The target was the ribosomal protein bS18-alanine N-acetyltransferase from Ezakiella, possibly just one domain of it. The site covered several strands, neighboring helices and a loop carrying two tyrosines.

Target sequence: MNLRTLEKNDVHWVGKIASEIFHTDDVESFFKNENYKIIGIENVAFAIFQFVAGEAEIIYIAVRDEFRRQGIGGKMLEYFIENFKPESIFLEVRDSNINAQKMYKKYNFKNIGMRKGYYEGGENALLMEWKIC

Starting 66-residue minibinder: MDAQERWLKRYIKRLEEKLERLKAEGGADNRSEIEALAAILADVRVQYQRYLQGQPPYRRPYAVII

Predicted starting complex, target first:
């Protein structure tokens, strides 16, 4: 599986995964903006980071259903860290998403807070951060 | 002070310091990055003010499925 930085010609298959998982088909704007870095494995997985001045935020990170629980999410984090050299990465994740939280903790993300009622339906979000130091 | 407030204050300060450093290092070559970082800082400041006022944060379409 070839994990790489994605380009405009990848919009079609990224859009298909985003529609399948998040019920959104509007990912093209991220490919048009230099402040976002987009990585993935063709037709398998993708991640979108906002990345400016060493500060990163995970906007999306997704693996297609049939490829989940094979460590692909973690490999995308490793790829981003090694190739883009962020000083920090932060994210919000559903309080109920235990598997994602465990993966982030394995990669040294720390719980830094909670946003009450953040998601549709009133579910809370955990705020987590990775820092180089 | 709770953990979220502490983090927001530290993050704002960190962004302010980076913005001043970029401006000091030469604005013409850094203009796009300065503008992007200033926009992020403005958004984080709004989130911090909403937090202090007991208002919910902006809803964003973040989704994490792994």
């Amino acid at each position: 599986m070839n994990l790489r930085t994605l380009e405009k010609n990848d919009v079609h298959w990224v859009g298909k995964i985003a529609s399948e998982i998040f019920h959104t088909d509007d990912v093209e704007s991220f490919f048009k903006n230099e402040n976002y870095k987009i990585i993935g494995i063709e037709n398998v997985a993708f991640a979108i980071f906002q990345f400016v001045a060493g500060e990163a935020e995970i906007i999306y990170i997704a693996v297609r259903d049939e490829f989940r629980r094979q460590g692909i999410g973690g490999k995308m984090l490793e790829y981003f860290i090694e190739n883009f050299k962020p000083e920090s990465i932060f994210l919000e994740v559903r309080d109920s998403n235990i598997n994602a939280q465990k993966m982030y903790k394995k990669y040294n993300f720390k719980n830094i807070g909670m946003r009450k009622g953040y998601y549709e339906g009133g579910e809370n979000a955990l705020l987590m951060e990775w820092k180089i130091c | 002070m709770d953990a979220q407030e502490r983090w927001l204050k530290r993050y704002i300060k960190r962004l302010e310091e980076k913005l001043e450093r970029l401006k000091a290092e030469g604005g013409a070559d850094n203009r796009s990055e300065i503008e992007a970082l200033a926009a992020i800082l403005a958004d984080v400041r709004v989130q911090y003010q909403r937090y202090l006022q007991g208002q919910p944060p902006y809803r964003r379409p973040y989704a994490v499925i792994i």

All structures and binding effects here were computed, so however plausible, they remain unmeasured predictions. Each mutant was built on the best design so far, called the reference, and changes always refer to the binder.

The first mutant combined Arg10Glu, Leu37Met and Tyr58Pro, and its predicted binding was stronger than the starting design's. Met37 kept contact with target Val52 but left Ala53, Pro58 grazed target Tyr118, and Glu10 found no steady partner. These contacts did not single out a cause. All three changes were carried forward.

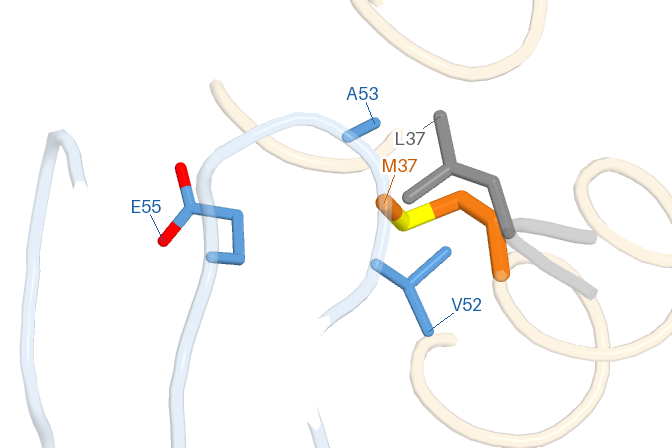
Leu37Met beside target Val52, Ala53 and Glu55, with the old side chain gray, the new one orange and target residues blue. Dashes in these pictures mark polar contacts in a single prediction; the discussion ignores those that don't recur across predictions.

With Ser32Lys, Arg60His and Ile65Leu in place, the binder was predicted to underperform the reference. Lys32 lost serine's hydrogen bonds to target Glu34 and Asn35, His60 lost the salt bridge to target Glu57, and Leu65 no longer reached target Phe22. Any of these losses could have mattered.

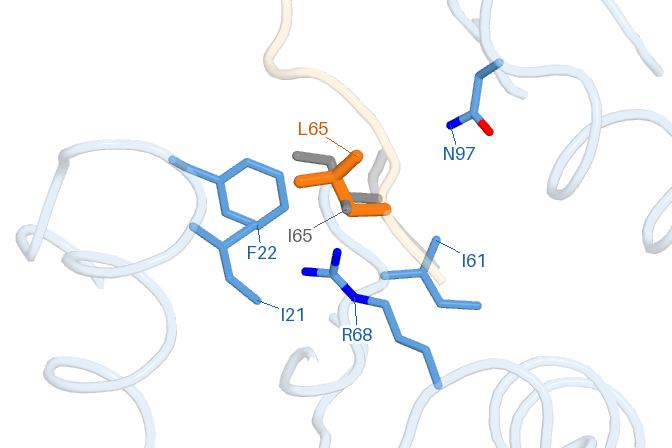
Ile65Leu near target Ile21 and Phe22.

As for Gln4Ser with Met37Val, modelled binding ended up worse. Ser4 still hydrogen-bonded to the backbone of target Met114 but lost contact with Gly113, while Val37 only brushed target Val52 and Ala53. Both side chains may have been too short to pack well.

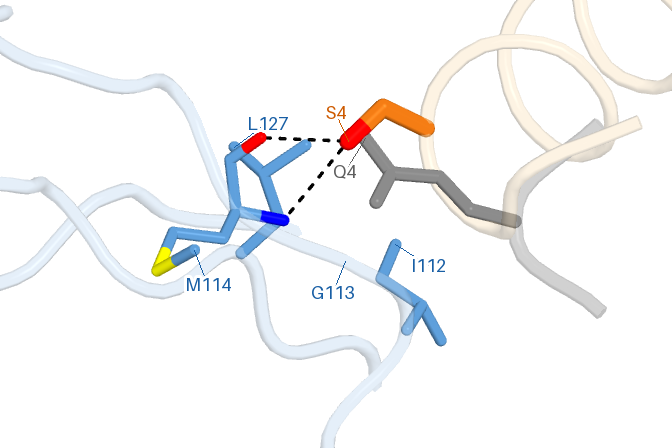
Gln4Ser near target Gly113 and Met114.

Compared with the reference, Leu8Tyr plus Ile65Arg improved computed binding. Tyr8 lightly touched target Arg115 and Leu127. Arg65 preserved the packing on target Ile21 and Phe22 and the backbone hydrogen bonds to Ile61 and Val63, adding a salt bridge to target Asp65 despite nearby Arg68. Arginine can offer both a greasy stem and a charged tip, which plausibly helped. This pair joined the reference.

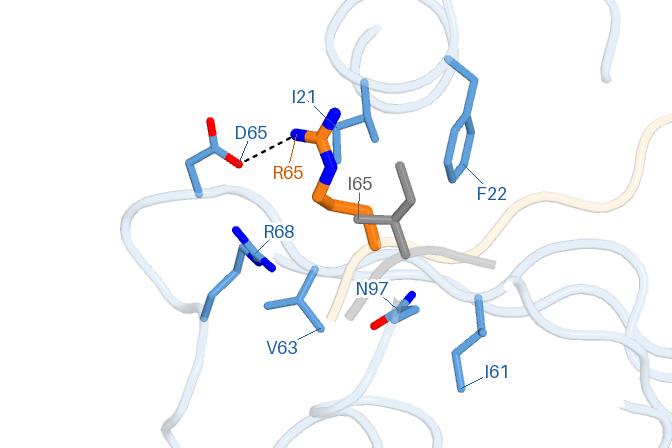
Ile65Arg among target Ile21, Phe22, Asp65 and Arg68.

For Met37Tyr with Arg65Ala, the model gave severely impaired binding. It could not place the binder reliably, so the new contacts were unknown. Alanine could not supply arginine's packing or salt bridge, and tyrosine may have been too bulky against target Val52.

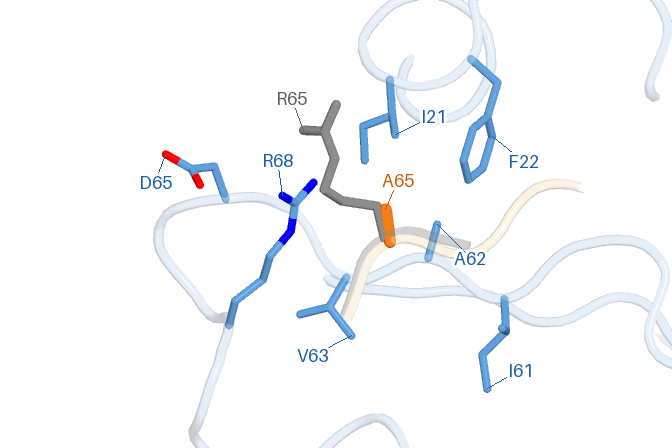
Arg65Ala at the position near target Phe22 and Asp65.

The Ile40Leu, Ala63Leu mutant had weaker predicted binding than the reference. Ile40 had sat against target Gln50 and Val52, whereas leucine only skimmed Gln50 and Glu55, suggesting that shape mattered as well as hydrophobicity. Leu63 stayed on target Phe22 but lost Tyr60 and the backbone hydrogen bonds to Ile59 and Ile61.

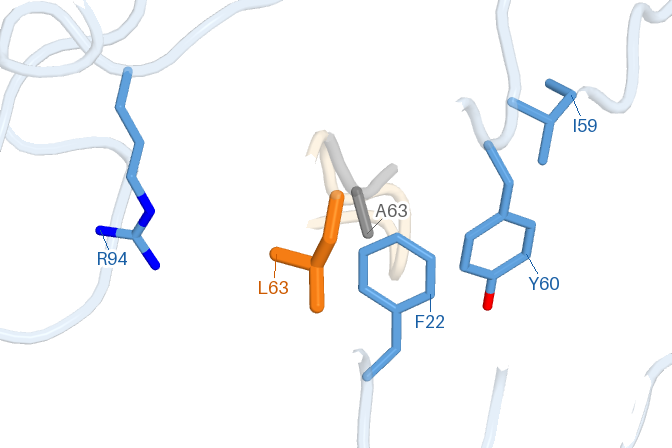
Ala63Leu near target Phe22, Ile59 and Tyr60.

Carrying Pro57Tyr and Ala63Asn, the binder appeared in the model to match the reference, which was retained. Tyr57 lay against target Arg115 and Tyr118, as proline had. Unlike leucine, Asn63 kept the backbone bond to target Ile61 and still hydrogen-bonded to the Ile59 backbone, perhaps explaining its tolerance.

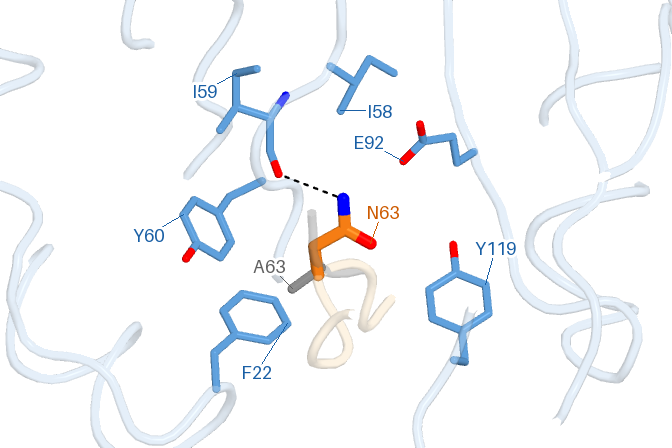
Ala63Asn near target Ile59 and Tyr60.

Leu15Gln, Pro61Arg and Arg65Glu together left the binder with worse predicted binding. Gln15 still rested on target Glu55, but Arg61 lost proline's backbone hydrogen bond to target Tyr60. Glu65 traded the salt bridge with target Asp65 for one with Arg68. Either charge could therefore find a partner, and the cost may have come from disturbing the binder's tail.

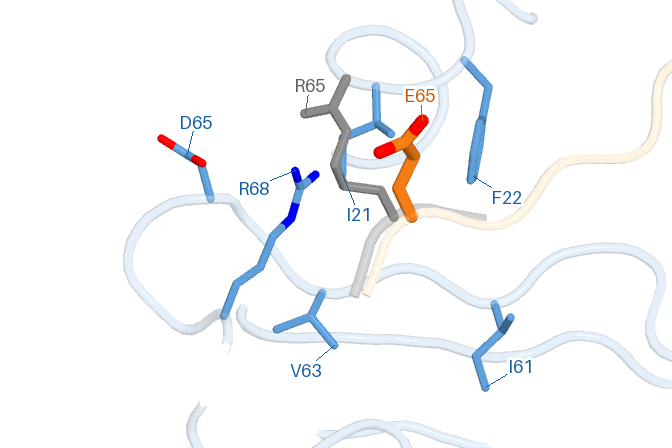
Arg65Glu near target Asp65 and Arg68.

Against the reference, the computed effect of Lys18Met with Ile40Gln was strongly negative, and no trustworthy arrangement emerged. Lys18 had formed salt bridges with target Glu55 and Glu87 and a hydrogen bond to the Ala53 backbone, which methionine's side chain could not replace. Glutamine also made the position facing target Val52 polar.

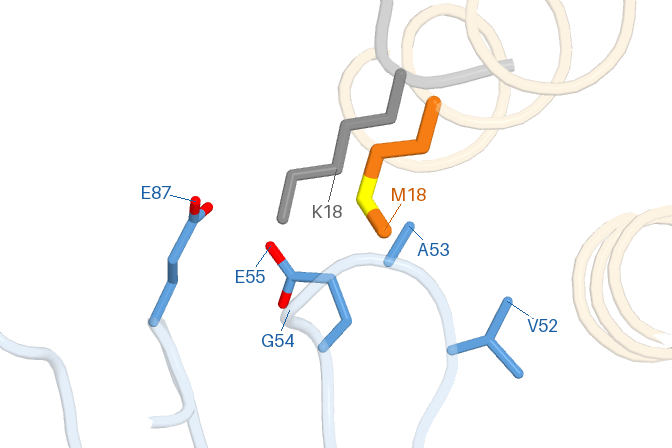
Lys18Met at the position near target Ala53, Glu55 and Glu87.

The model returned improved binding for Arg59Leu with Val64Gly. Leu59 stayed against target Tyr118 and Tyr119, giving up a salt bridge to Glu120 and a hydrogen bond to the Tyr118 backbone. Gly64 left target Ile61, and binder Ala63 gained contact with both tyrosines. Glycine's flexibility may have let the tail settle against them. Both changes entered the reference.

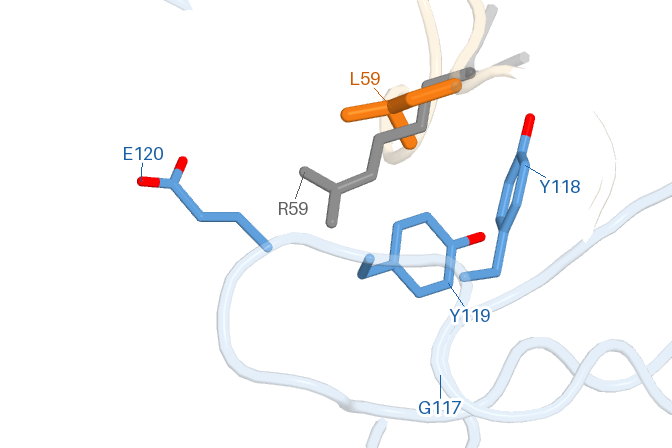
Arg59Leu beside target Tyr118, Tyr119 and Glu120.

Next came Pro56Thr with Ile66Pro, whose predicted binding was weaker than the reference's. Thr56 added a hydrogen bond to the backbone of target Lys116. However, Ile66 had nestled among target Ile58, Tyr60, Ile61, Leu91 and Glu92, and proline merely grazed Asn97. Binder Arg65 also lost its backbone bond to target Ile61.

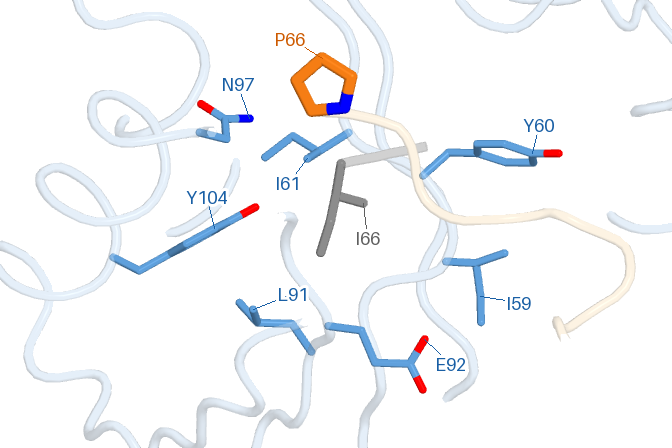
Ile66Pro near target Tyr60, Ile61, Leu91 and Asn97.

With Gln4Glu and Ile66Pro, the binder was again predicted to fall short. Glu4 preserved glutamine's contacts, while Pro66 once more lost most of the packing and its neighbor's backbone bond. The repetition pointed toward proline, which is short and restricts the chain, although it was never tested alone.

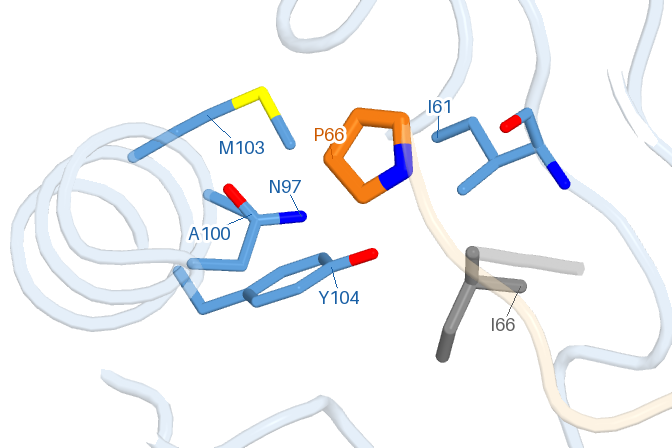
Ile66Pro near target Ile61 and Asn97, with the old binder overlaid on the new pose.

As for Arg60Met with Tyr62Ile, modelled binding became far worse. Arg60 had engaged target Glu57 and the Tyr118 backbone, and Tyr62 had lain on target Ile59 and Tyr60. Neither replacement held a stable contact. The binder shifted and lost packing on the target's tyrosine loop, suggesting that this stretch helped position it.

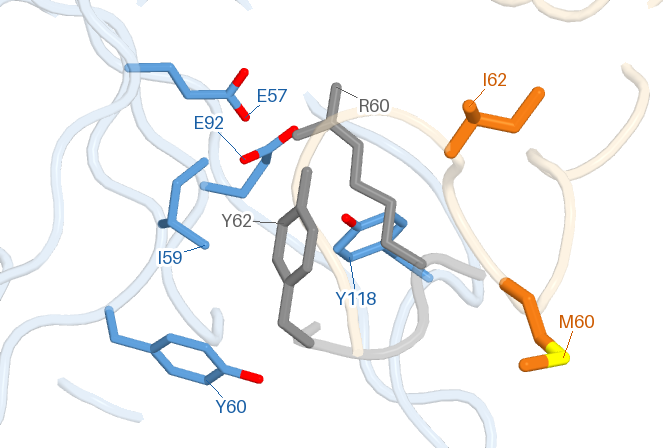
Arg60Met and Tyr62Ile near target Glu57, Ile59, Tyr60 and Tyr118.

Tyr8Asp with Ile40Ser computed as much poorer for binding than the reference. Asp8 only brushed target Arg115, Ser40 lost target Val52 and hardly reached Gln50, and the binder moved. Serine was probably too small and polar to replace isoleucine's packing.

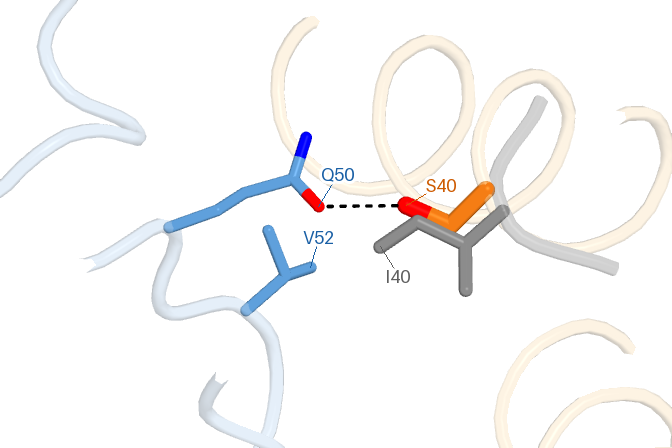
Ile40Ser near target Gln50 and Val52.

For Leu59Ala with Tyr62Trp, the prediction was impaired binding. Trp62 kept tyrosine's partners, target Ile59 and Tyr60, but Ala59 lost both target Tyr118 and Tyr119. Binder Ala63 and Ile66 also shed some packing. The shortened side chain was a likely contributor, though tryptophan's bulk could not be excluded.

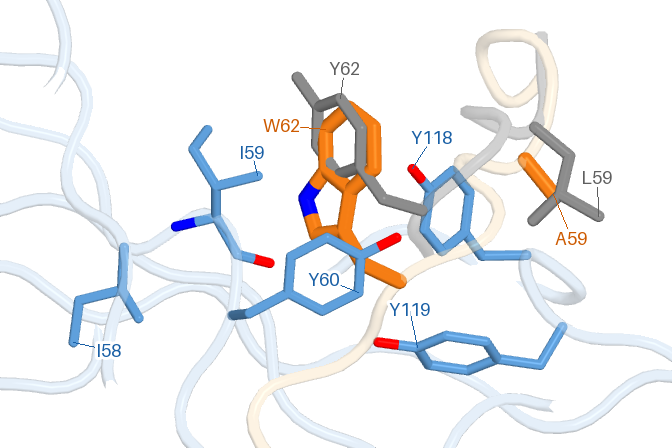
Leu59Ala and Tyr62Trp near target Ile59, Tyr60, Tyr118 and Tyr119.

The mutant with Gln4Phe and Ile66Val had far weaker predicted binding. Phe4 spread over target Gly113, Arg115 and Leu127 but lost the hydrogen bond to the Met114 backbone. Val66 kept target Ile61 while moving toward Gly73, Ala100 and Met103. The whole binder shifted, losing its contacts with target Asn35.

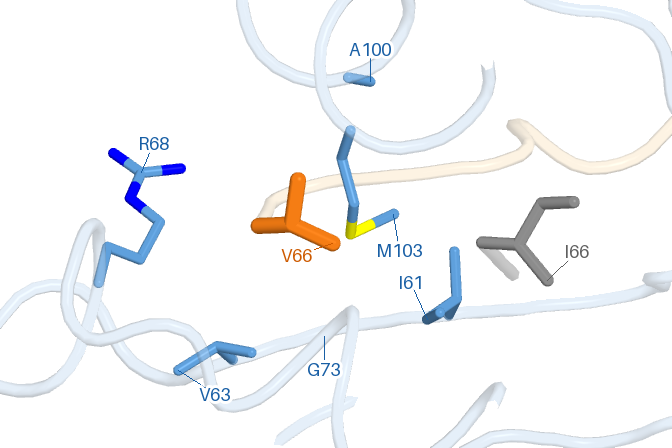
Ile66Val near target Ile61, Ala100 and Met103, with the old binder overlaid on the new pose.

With Leu59Met and Arg60Ser in place, predicted binding matched the reference, which stayed unchanged. Met59 covered the same two target tyrosines as leucine. Ser60 lost the salt bridge to target Glu57 but kept the backbone hydrogen bond with Tyr118, so the charge pair appeared dispensable here.

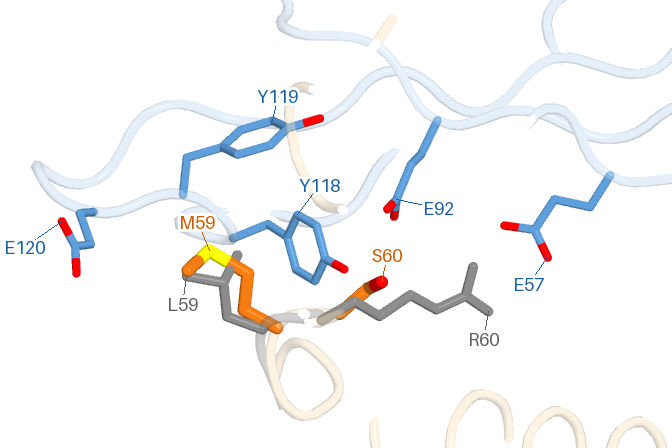
Leu59Met and Arg60Ser near target Glu57, Tyr118 and Tyr119.

Met37Phe with Arg60Gln ended up binding far worse in the model, with no dependable placement to inspect. Since serine had been tolerated at position 60, lost charge alone seemed an unlikely explanation. This second aromatic at position 37 suggested crowding near target Val52, though glutamine may have contributed.

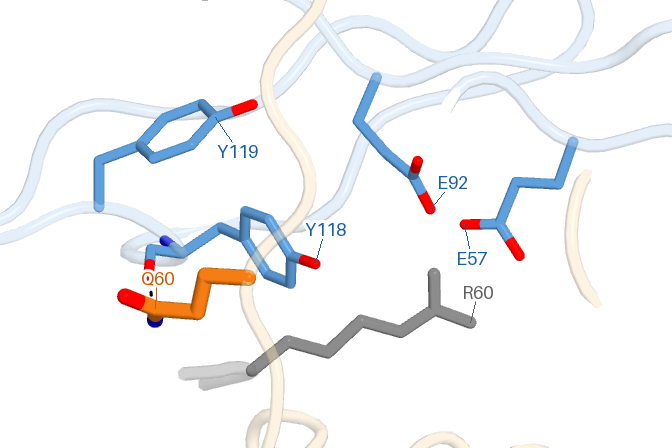
Arg60Gln at the position near target Glu57 and Tyr118.

The computed outcome of Gln4Phe with Leu59Met was strongly negative for binding. Phe4 again exchanged its hydrogen bond to target Met114 for broader packing, the binder shifted, and Met59 lost the target's tyrosines. Because Met59 had been tolerated earlier, phenylalanine was the likelier cause.

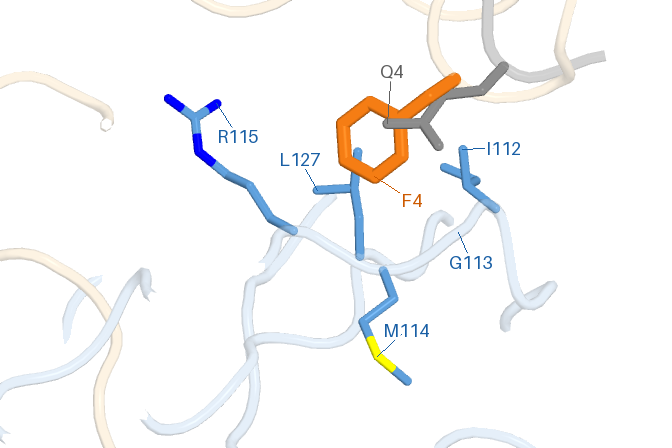
Gln4Phe near target Gly113, Met114, Arg115 and Leu127.

The best design overall, predicted to bind far better than the start and with a confidently modelled interface, carried Leu8Tyr, Arg10Glu, Leu37Met, Tyr58Pro, Arg59Leu, Val64Gly and Ile65Arg.

Final sequence: MDAQERWYKEYIKRLEEKLERLKAEGGADNRSEIEAMAAILADVRVQYQRYLQGQPPPLRPYAGRI

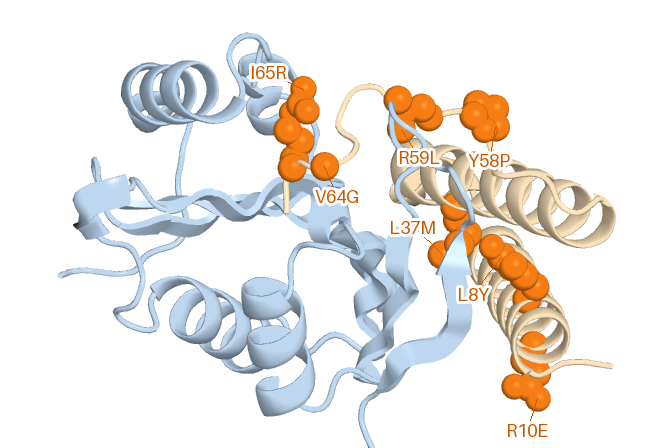
The final complex, with the target pale blue, the binder pale orange and side chains differing from the start as orange spheres.

Since changes always came in groups, preferences at single positions remained inferences. On the binder's first helix, the predictions favored Gln4 bonding to the target Met114 backbone, and positive Arg14 and Lys18 facing target Glu55, Glu87 and Glu129. Trp7 lay on target Phe90 and Ile112 but, like Arg14, was never varied. On the second helix, they favored small, polar Ser32 by target Glu34 and Asn35, with aliphatic Met37 and Ile40 against target Val52.

In the tail, the predictions favored leucine or methionine at 59 against target Tyr118 and Tyr119, a preserved backbone bond from 60 to Tyr118, and Tyr62 on target Ile59 and Tyr60. Compact residues suited 63 and 64. Arg65 ended up packed on target Phe22 and Tyr60 and backbone-bonded to Ile61, without its earlier salt bridge, while Ile66 filled the space by target Ile58, Ile61 and Leu91. The predictions argued against aromatics at binder positions 4 and 37, polar residues at 40, losing the charge at 18, trimming 59 or 65 to alanine, and proline or valine at 66.